# Designing a minibinder against ribosomal protein uS9

The target was small ribosomal subunit protein uS9: MTQQQYYYGTGRRKTAIARVRVYNTPGGSTVNGRPIDEVFTVGAWLRQAISPLQVTDLADKVTVVAKTHGGGTAGQAGAFAHGLARALVVMDENYRKPLRAAGLMTRDPRMKESKKYGLKRARKAPQYTKR

The starting design was a 94-residue helical minibinder: QSRMELFQEFMDFFDELFDIAEDGLNFEEMIKAIEEFSSKFDGELKEFLEEMLEKVKKFAEAAEKSGSSSSYYDDIAMYLADMEDNFVEYILRQ

In silico complex, binder last:
């Protein structure tokens, strides 16, 4: 059996990651298997997380399922919003402009290159001494 | 049909990698998962997976030298998310 078709987006905020699936059928939003308002219990976090649905007037028209990783809950709310916005653009490109205008499409430039595994000593240019 | 089935296979693959990272970050398990998945493909998709494999091996080497795998979790998760994002952009343009 084929699974229900969905539109996918990844989101990032600091070290938080959200992997977001959007189904074009009415329903609620869940994060890590729980209703979103039980995960993002602080009003500001919840408002941030659902803002892409409000900007596009889709809150009553889609079902959102996401898994989040890393970071704190506040960062995960931002990552969720980012991933949700990107998934909505996949569903309908006409949403790109209003979502971008609301600042929901821009990946944080500080995270553009996650190149460091220098959590240890940071990547230093190694100084080789010829022997 | 190939595009939708390919999309699902890769999404299942990335789910597996994130699970490995969340469940103790066993680099040998992650490397094996990537190698097995890469063996199913040729061309651009195989090159993409081999690039990912090489990067994860570098993480594993760094972790081994440092004696700490857990300190690399954020870097690995962010890298995997970047690679998943690159795949999704690739498949949507096909």
């Amino acid at each position: 059996m084929t699974q229900q078709q969905y539109y996918y987006g990844t989101g990032r905020r600091k070290t938080a990651i959200a992997r977001v699936r959007v189904y074009n059928t009415p329903g609620g939003s869940t994060v890590n298997g729980r209703p979103i308002d039980e995960v993002f219990t602080v009003g500001a976090w919840l408002r941030q997380a659902i803002s892409p649905l409000q900007v596009t007037d889709l809150a009553d028209k889609v079902t959102v399922v996401a898994k989040t990783h890393g970071g704190g809950t506040a960062g995960q709310a931002g990552a969720f919003a980012h991933g949700l916005a990107r998934a909505l653009v996949v569903m309908d490109e006409n949403y790109r402009k209003p979502l971008r205008a609301a600042g929901l499409m821009t990946r944080d430039p500080r995270m553009k290159e996650s190149k460091k595994y220098g959590l240890k000593r940071a990547r230093k240019a190694p100084q080789y001494t010829k022997r | 049909q190939s595009r939708m089935e390919l999309f699902q296979e890769f999404m299942d693959f990335f789910d597996e990698l994130f699970d490995i990272a969340e469940d103790g970050l066993n680099f040998e398990e992650m490397i094996k998962a990537i190698e097995e998945f890469s063996s199913k493909f040729d061309g651009e998709l195989k090159e993409f997976l081999e690039e990912m494999l090489e990067k994860v091996k570098k993480f594993a080497e760094a972790a081994e030298k440092s004696g700490s795998s857990s300190s690399y979790y954020d870097d690995i998760a962010m890298y995997l998310a970047d690679m998943e994002d690159n795949f999704v952009e690739y498949i949507l343009r096909q």

The site centered on the target's strands, where Y8, T10, I17 and H69 lay among the basic side chains of R12, R19, R21 and K67. Helical R86 and V90 and several loops bordered it. The starting binder met this surface with helices 1 and 4, using both nonpolar and acidic side chains.

All structures and binding effects described here came from computation, not experiment. Each step was compared with its parent, the best design up to that point.

## H69 and the Y117 loop

Step 1 changed E to D at position 22, in helix 1, where the glutamate had hydrogen-bonded to target H69. Predicted binding improved, and the variant became the parent. The aspartate kept that bond while the binder settled a little differently. A carboxylate on a shorter, less flexible arm may have held the histidine at a lower entropic cost.

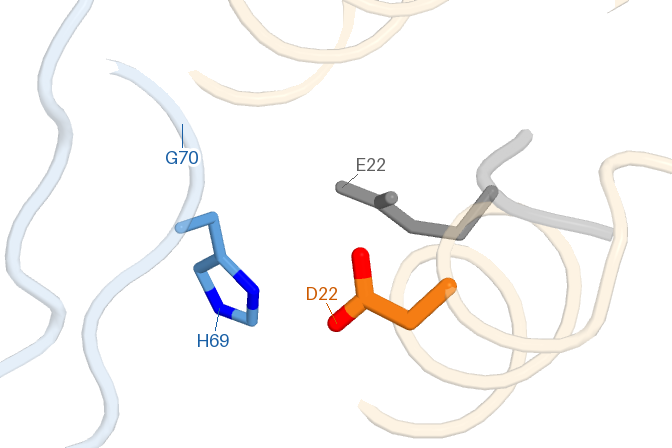
E to D at position 22 near target H69 and G70, with the old side chain in gray, the new one in orange and target residues in blue. Here and below, any dashes link polar atoms that lie close in one sampled model; the text counts only contacts that most of the models share.

Step 2 reversed a charge in helix 3, with K to E at position 55. The lysine had only grazed target Y117. Predicted binding was essentially unchanged, so the parent stayed. The binder's placement altered and the glutamate found no lasting partner, which suggested that charge mattered little at this peripheral spot.

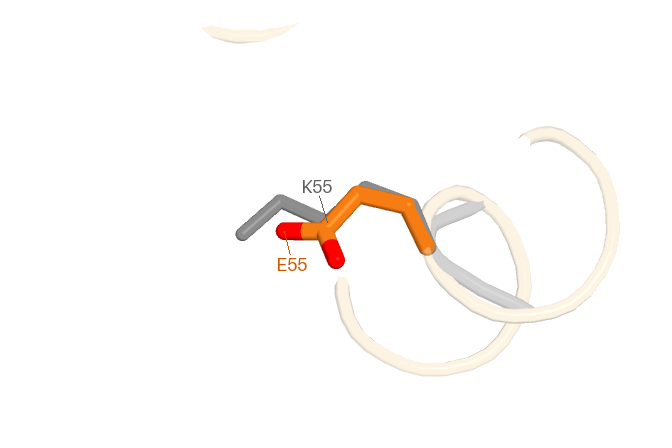
K to E at position 55, with the old binder laid onto the new pose and no target residue near enough to draw.

Step 3 tried M to Y at position 83, a helix 4 residue with no consistent contact with the target. This reduced predicted binding. The tyrosine lay against target Y117, but the binder moved, and target R12 lost both its hydrogen bond to the backbone of binder A81 and its salt bridge to binder D85. The new aromatic contact apparently came at the expense of more valuable polar ones.

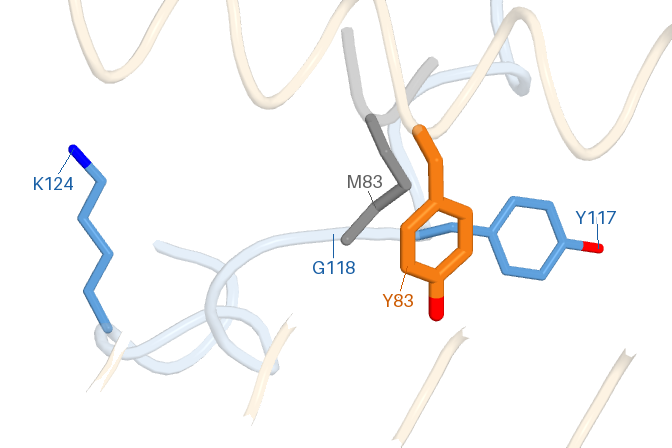
M to Y at position 83, with target Y117, G118 and K124.

## The strand face and the helices around it

Step 4 combined M to W at position 11, F to V at position 59 and E to W at position 84. Binder M11 had rested on target Y8, while F59 had no regular partner on the target. Binder E84 had lain against Y8, hydrogen-bonded to it and formed a salt bridge with target R19. Predicted binding fell sharply, and the complex could not be modelled reliably. Two tryptophans may have crowded Y8, and the charge pairing with R19 was no longer possible, but no single substitution could be blamed.

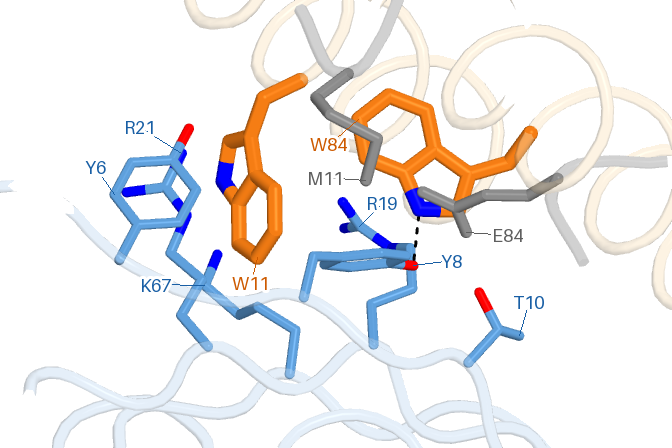
E to W at position 84 and M to W at position 11, with target residues including Y8, R19 and R21.

Step 5 made F to N at position 18, A to N at position 81 and D to I at position 82. Binder F18 had covered target R19 and H69. Binder A81 had sat against target I17 with its backbone hydrogen-bonded to target R12, and binder D82 had salt-bridged that same arginine, though close to the like charge of target E113. The result was a large reduction in predicted binding, with no trustworthy placement of the binder. Removing an aromatic face and a carboxylate while enlarging a snug alanine offered several plausible causes, which this step could not separate.

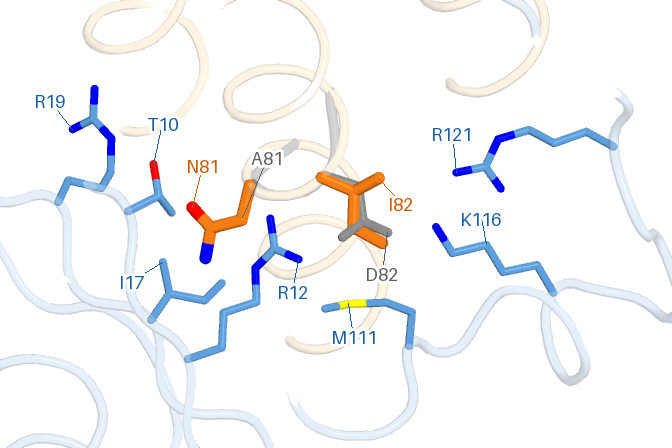
A to N at position 81 and D to I at position 82, with the variant laid onto the earlier design's pose near target R12, I17 and R19.

Step 6 exchanged F for L at position 48 in helix 3, where the phenylalanine had made no persistent contact with the target. Predicted binding was greatly reduced. The leucine made none either, but the binder was displaced and its V88 came away from target Y8. The contacts hardly explained so large an effect. Perhaps the ring had supported the binder's own helical packing.

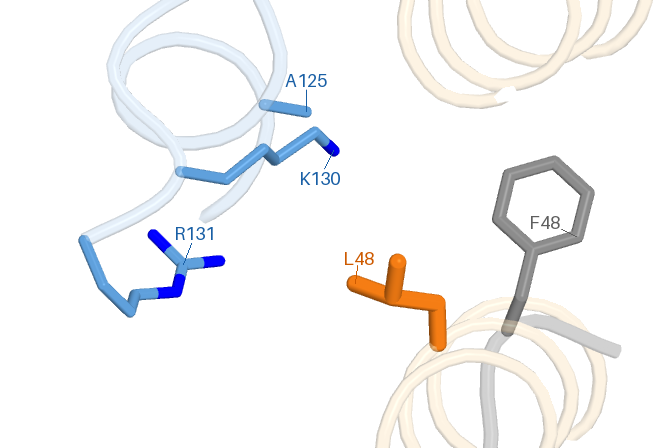
F to L at position 48, with target A125, K130 and R131.

Step 7 brought together Q to L at position 8, K to N at position 55 and A to I at position 62. Binder Q8 had brushed target Q3 and Y6, K55 had brushed target Y117, and A62 had no stable contact. Predicted binding declined. In the altered pose, the leucine met target Y6, the asparagine met K120 and the isoleucine just reached L119. Binder Y73 also settled against target G70 and hydrogen-bonded to its backbone. However, binder D85 lost its salt bridge to target R86, which may have outweighed those gains.

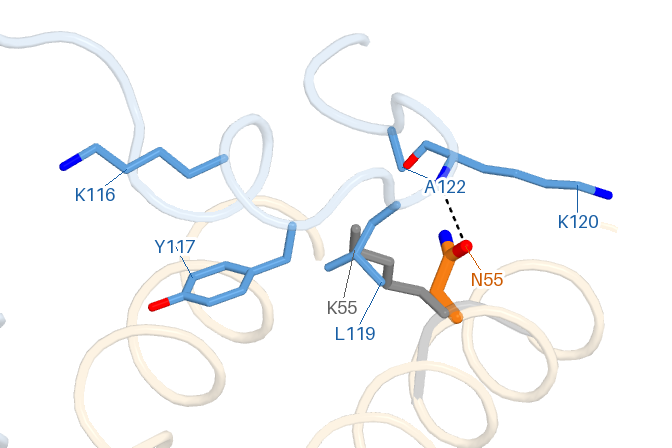
K to N at position 55, with target residues including Y117, L119 and K120.

Step 8 made a single substitution, D to H at position 82, at the aspartate that paired with target R12 near target E113. Predicted binding was reduced. The histidine only skimmed R12, and the backbone hydrogen bond from binder A81 to that arginine disappeared too. A largely neutral ring probably could not hold the guanidinium in place, and any relief of repulsion from E113 did not compensate.

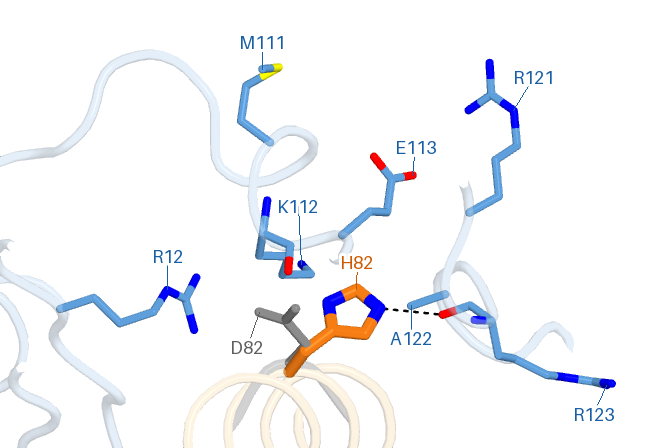
D to H at position 82, with target residues including R12, M111 and E113.

## The end of helix 4 and the target's tail

Step 9 changed E to L at position 89, where the parent's glutamate had formed a salt bridge with target R86. The substitution lowered predicted binding. The binder repositioned, leaving the leucine in marginal contact with target Y128. That was likely a poor trade for a charge pair on this basic surface.

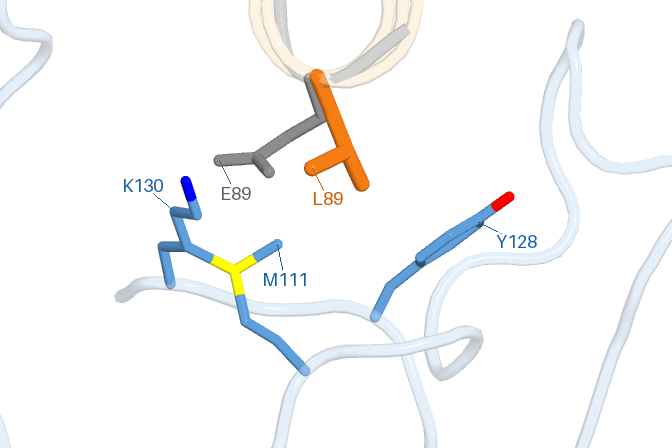
E to L at position 89, with the old binder laid onto the new pose near target M111, Y128 and K130.

In step 10 the substitution was R to Y at position 93, whose arginine had leaned on target P126. Predicted binding stayed about level, and the parent was retained. After some movement of the binder, the tyrosine lightly touched target A122. The proline contact seemed dispensable.

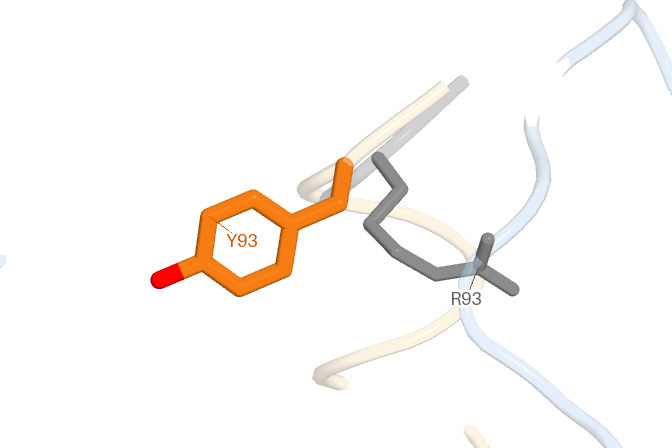
R to Y at position 93, with the old binder laid onto the new pose and no target residue within drawing range.

Step 11 grouped F to Y at position 18, N to M at position 86 and L to F at position 92. Binder F18 had lain over target R19 and H69, binder N86 had no settled partner, and binder L92 had rested against target V90. Together they reduced predicted binding. The tyrosine preserved the old ring's contacts and the methionine reached target S114. As the binder moved, its F7 gained target Y8 and its Y73 again engaged target G70. The phenylalanine at 92 lost hold of V90, one possible cause that was not tested alone.

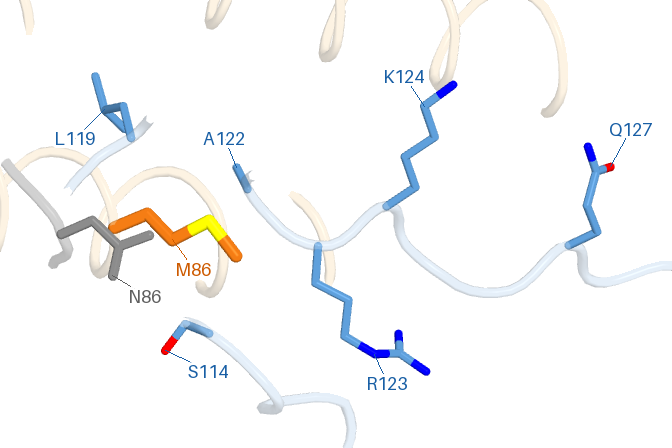
N to M at position 86, with target residues including S114, L119 and R123.

Step 12 comprised K to D at position 55, Y to F at position 72 in a loop, and M to I at position 83. Of the old residues, only K55 had been in touch with the target, faintly, at Y117. Predicted binding went down. The aspartate made glancing contact with target R121 and A122, the isoleucine did so with K124, and the phenylalanine remained unengaged. The binder's new position separated its D74 from target T15, so weak contacts with the tail may have replaced a more useful one.

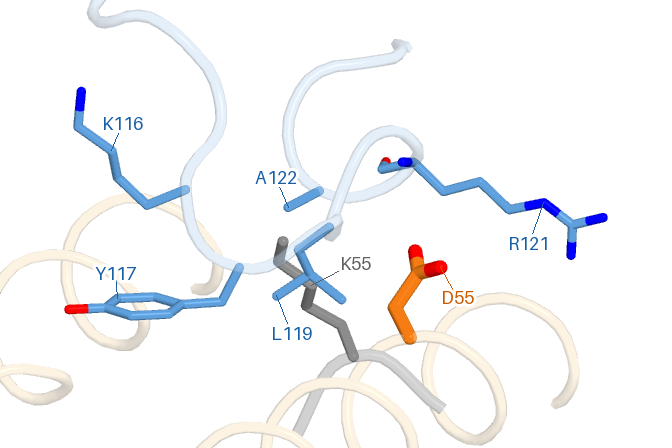
K to D at position 55, with target residues including Y117, R121 and A122.

Step 13 introduced M to Q at position 4, F to I at position 59 and L to R at position 92. In the parent, M4 had just reached target Q5, F59 had no regular target contact, and L92 had sat against target V90. Predicted binding was improved, and all three substitutions were carried forward. Neither the glutamine nor the isoleucine held a target residue, and the arginine only grazed V90. The binder did reseat, allowing its Q8 to hydrogen-bond to target Y6. That bond may have helped, but the contacts did not reveal which substitution was responsible.

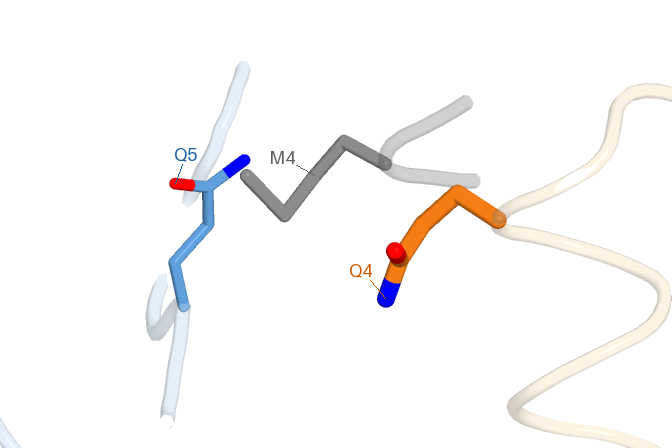
M to Q at position 4, beside target Q5.

Step 14 made E to Y at position 51, M to F at position 83 and Y to M at position 90. All three old residues had made only light contacts: E51 with target Y117 and G118, M83 with G118, and Y90 with R123, A125 and P126. Predicted binding dropped relative to the new parent. In a changed pose, both new rings pressed against target Y117, the tyrosine also met G118, and the methionine lay along P126 and Y128. As in step 3, more packing around Y117 did not pay, possibly because it drew the binder from a better seat on the strands.

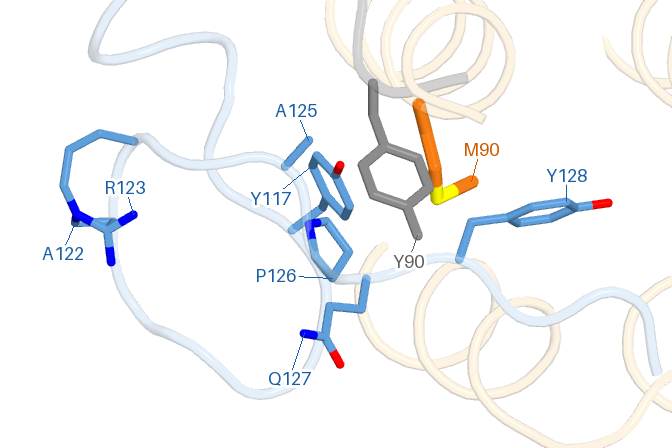
Y to M at position 90, with target residues including A125, P126 and Y128.

## R12, R86 and the Y6 edge

Step 15 changed D to E at position 85. The aspartate had touched target T10 and formed salt bridges with target R12 and R86. Predicted binding improved, making this variant the parent. The glutamate gave up the T10 contact but kept both bridges, while binder E84 gained packing against target R19 and binder R92 closed in on target V90. The extra methylene probably let the carboxylate reach both arginines while the rest of helix 4 sat more comfortably.

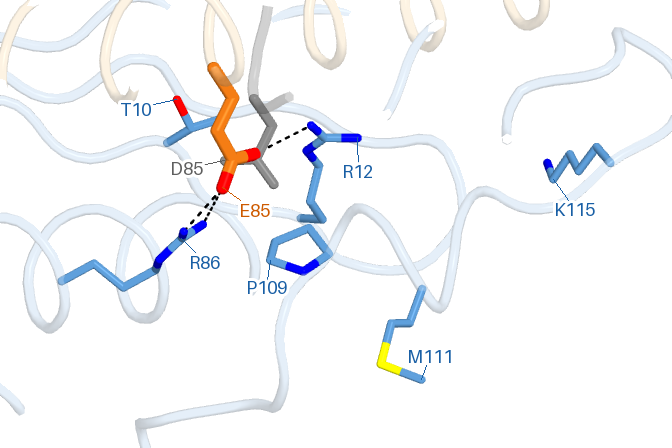
D to E at position 85, with target residues including T10, R12 and R86.

Step 16 combined Q to D at position 8, D to A at position 12 and D to E at position 75. Binder Q8 had hydrogen-bonded to target Y6, and neither aspartate had a lasting target partner. There was no appreciable change in predicted binding, and the parent stood. The binder adjusted its position, and none of the new side chains engaged the target consistently. The bond to Y6 thus appeared nonessential, unless the other substitutions offset its loss.

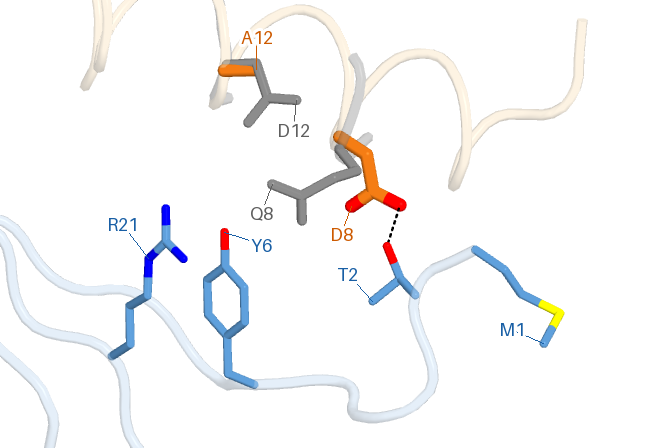
Q to D at position 8 and D to A at position 12, with target M1, T2, Y6 and R21.

## What uS9 asked of a binder

The best design overall came from step 15: QSRQELFQEFMDFFDELFDIADDGLNFEEMIKAIEEFSSKFDGELKEFLEEMLEKVKKIAEAAEKSGSSSSYYDDIAMYLADMEENFVEYIRRQ

It carried Q4, D22, I59, E85 and R92, and its predicted binding was greatly improved over the start. Its confidently modelled interface also showed binder Q4 hydrogen-bonded to target Q5, and binder R92 to the backbone of target Y8.

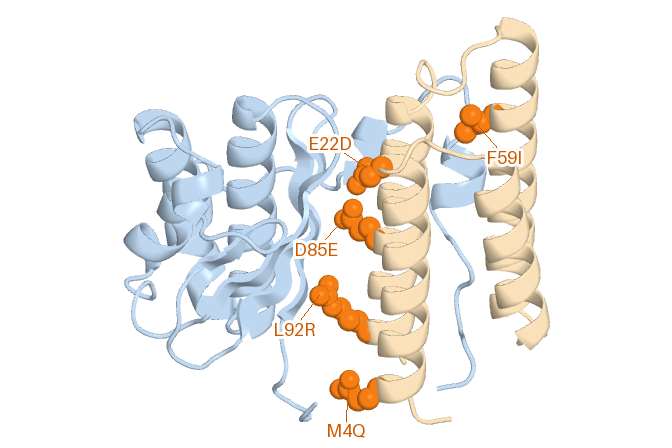
The whole final complex, with the target in pale blue, the binder in pale orange and side chains that differ from the start as orange spheres.

The predictions favored acidic side chains facing the target's basic patch: binder D82 and E85 at R12, E85 also at R86, E84 at R19, and D15 at R19, R21 and K67. Length mattered as well as charge, with glutamate preferred at position 85 and aspartate at position 22, opposite target H69.

Nonpolar contacts filled in around these pairs. Binder F7 met target Y6, M11 and V88 flanked Y8, F18 covered R19 and H69, and the small A81 fitted against I17. These positions were changed only in combinations or not at all, so the case for keeping them rested mainly on the modelled structure.

The predictions argued against replacing the acids at binder positions 82 and 89 with the neutral residues tried, against shrinking binder F48, and against adding aromatic bulk toward target Y117. Positions 55 and 93 each tolerated a substitution without benefit. Overall, the modelled target favored well-placed carboxylates and close packing on its strands over extra contacts with its tail.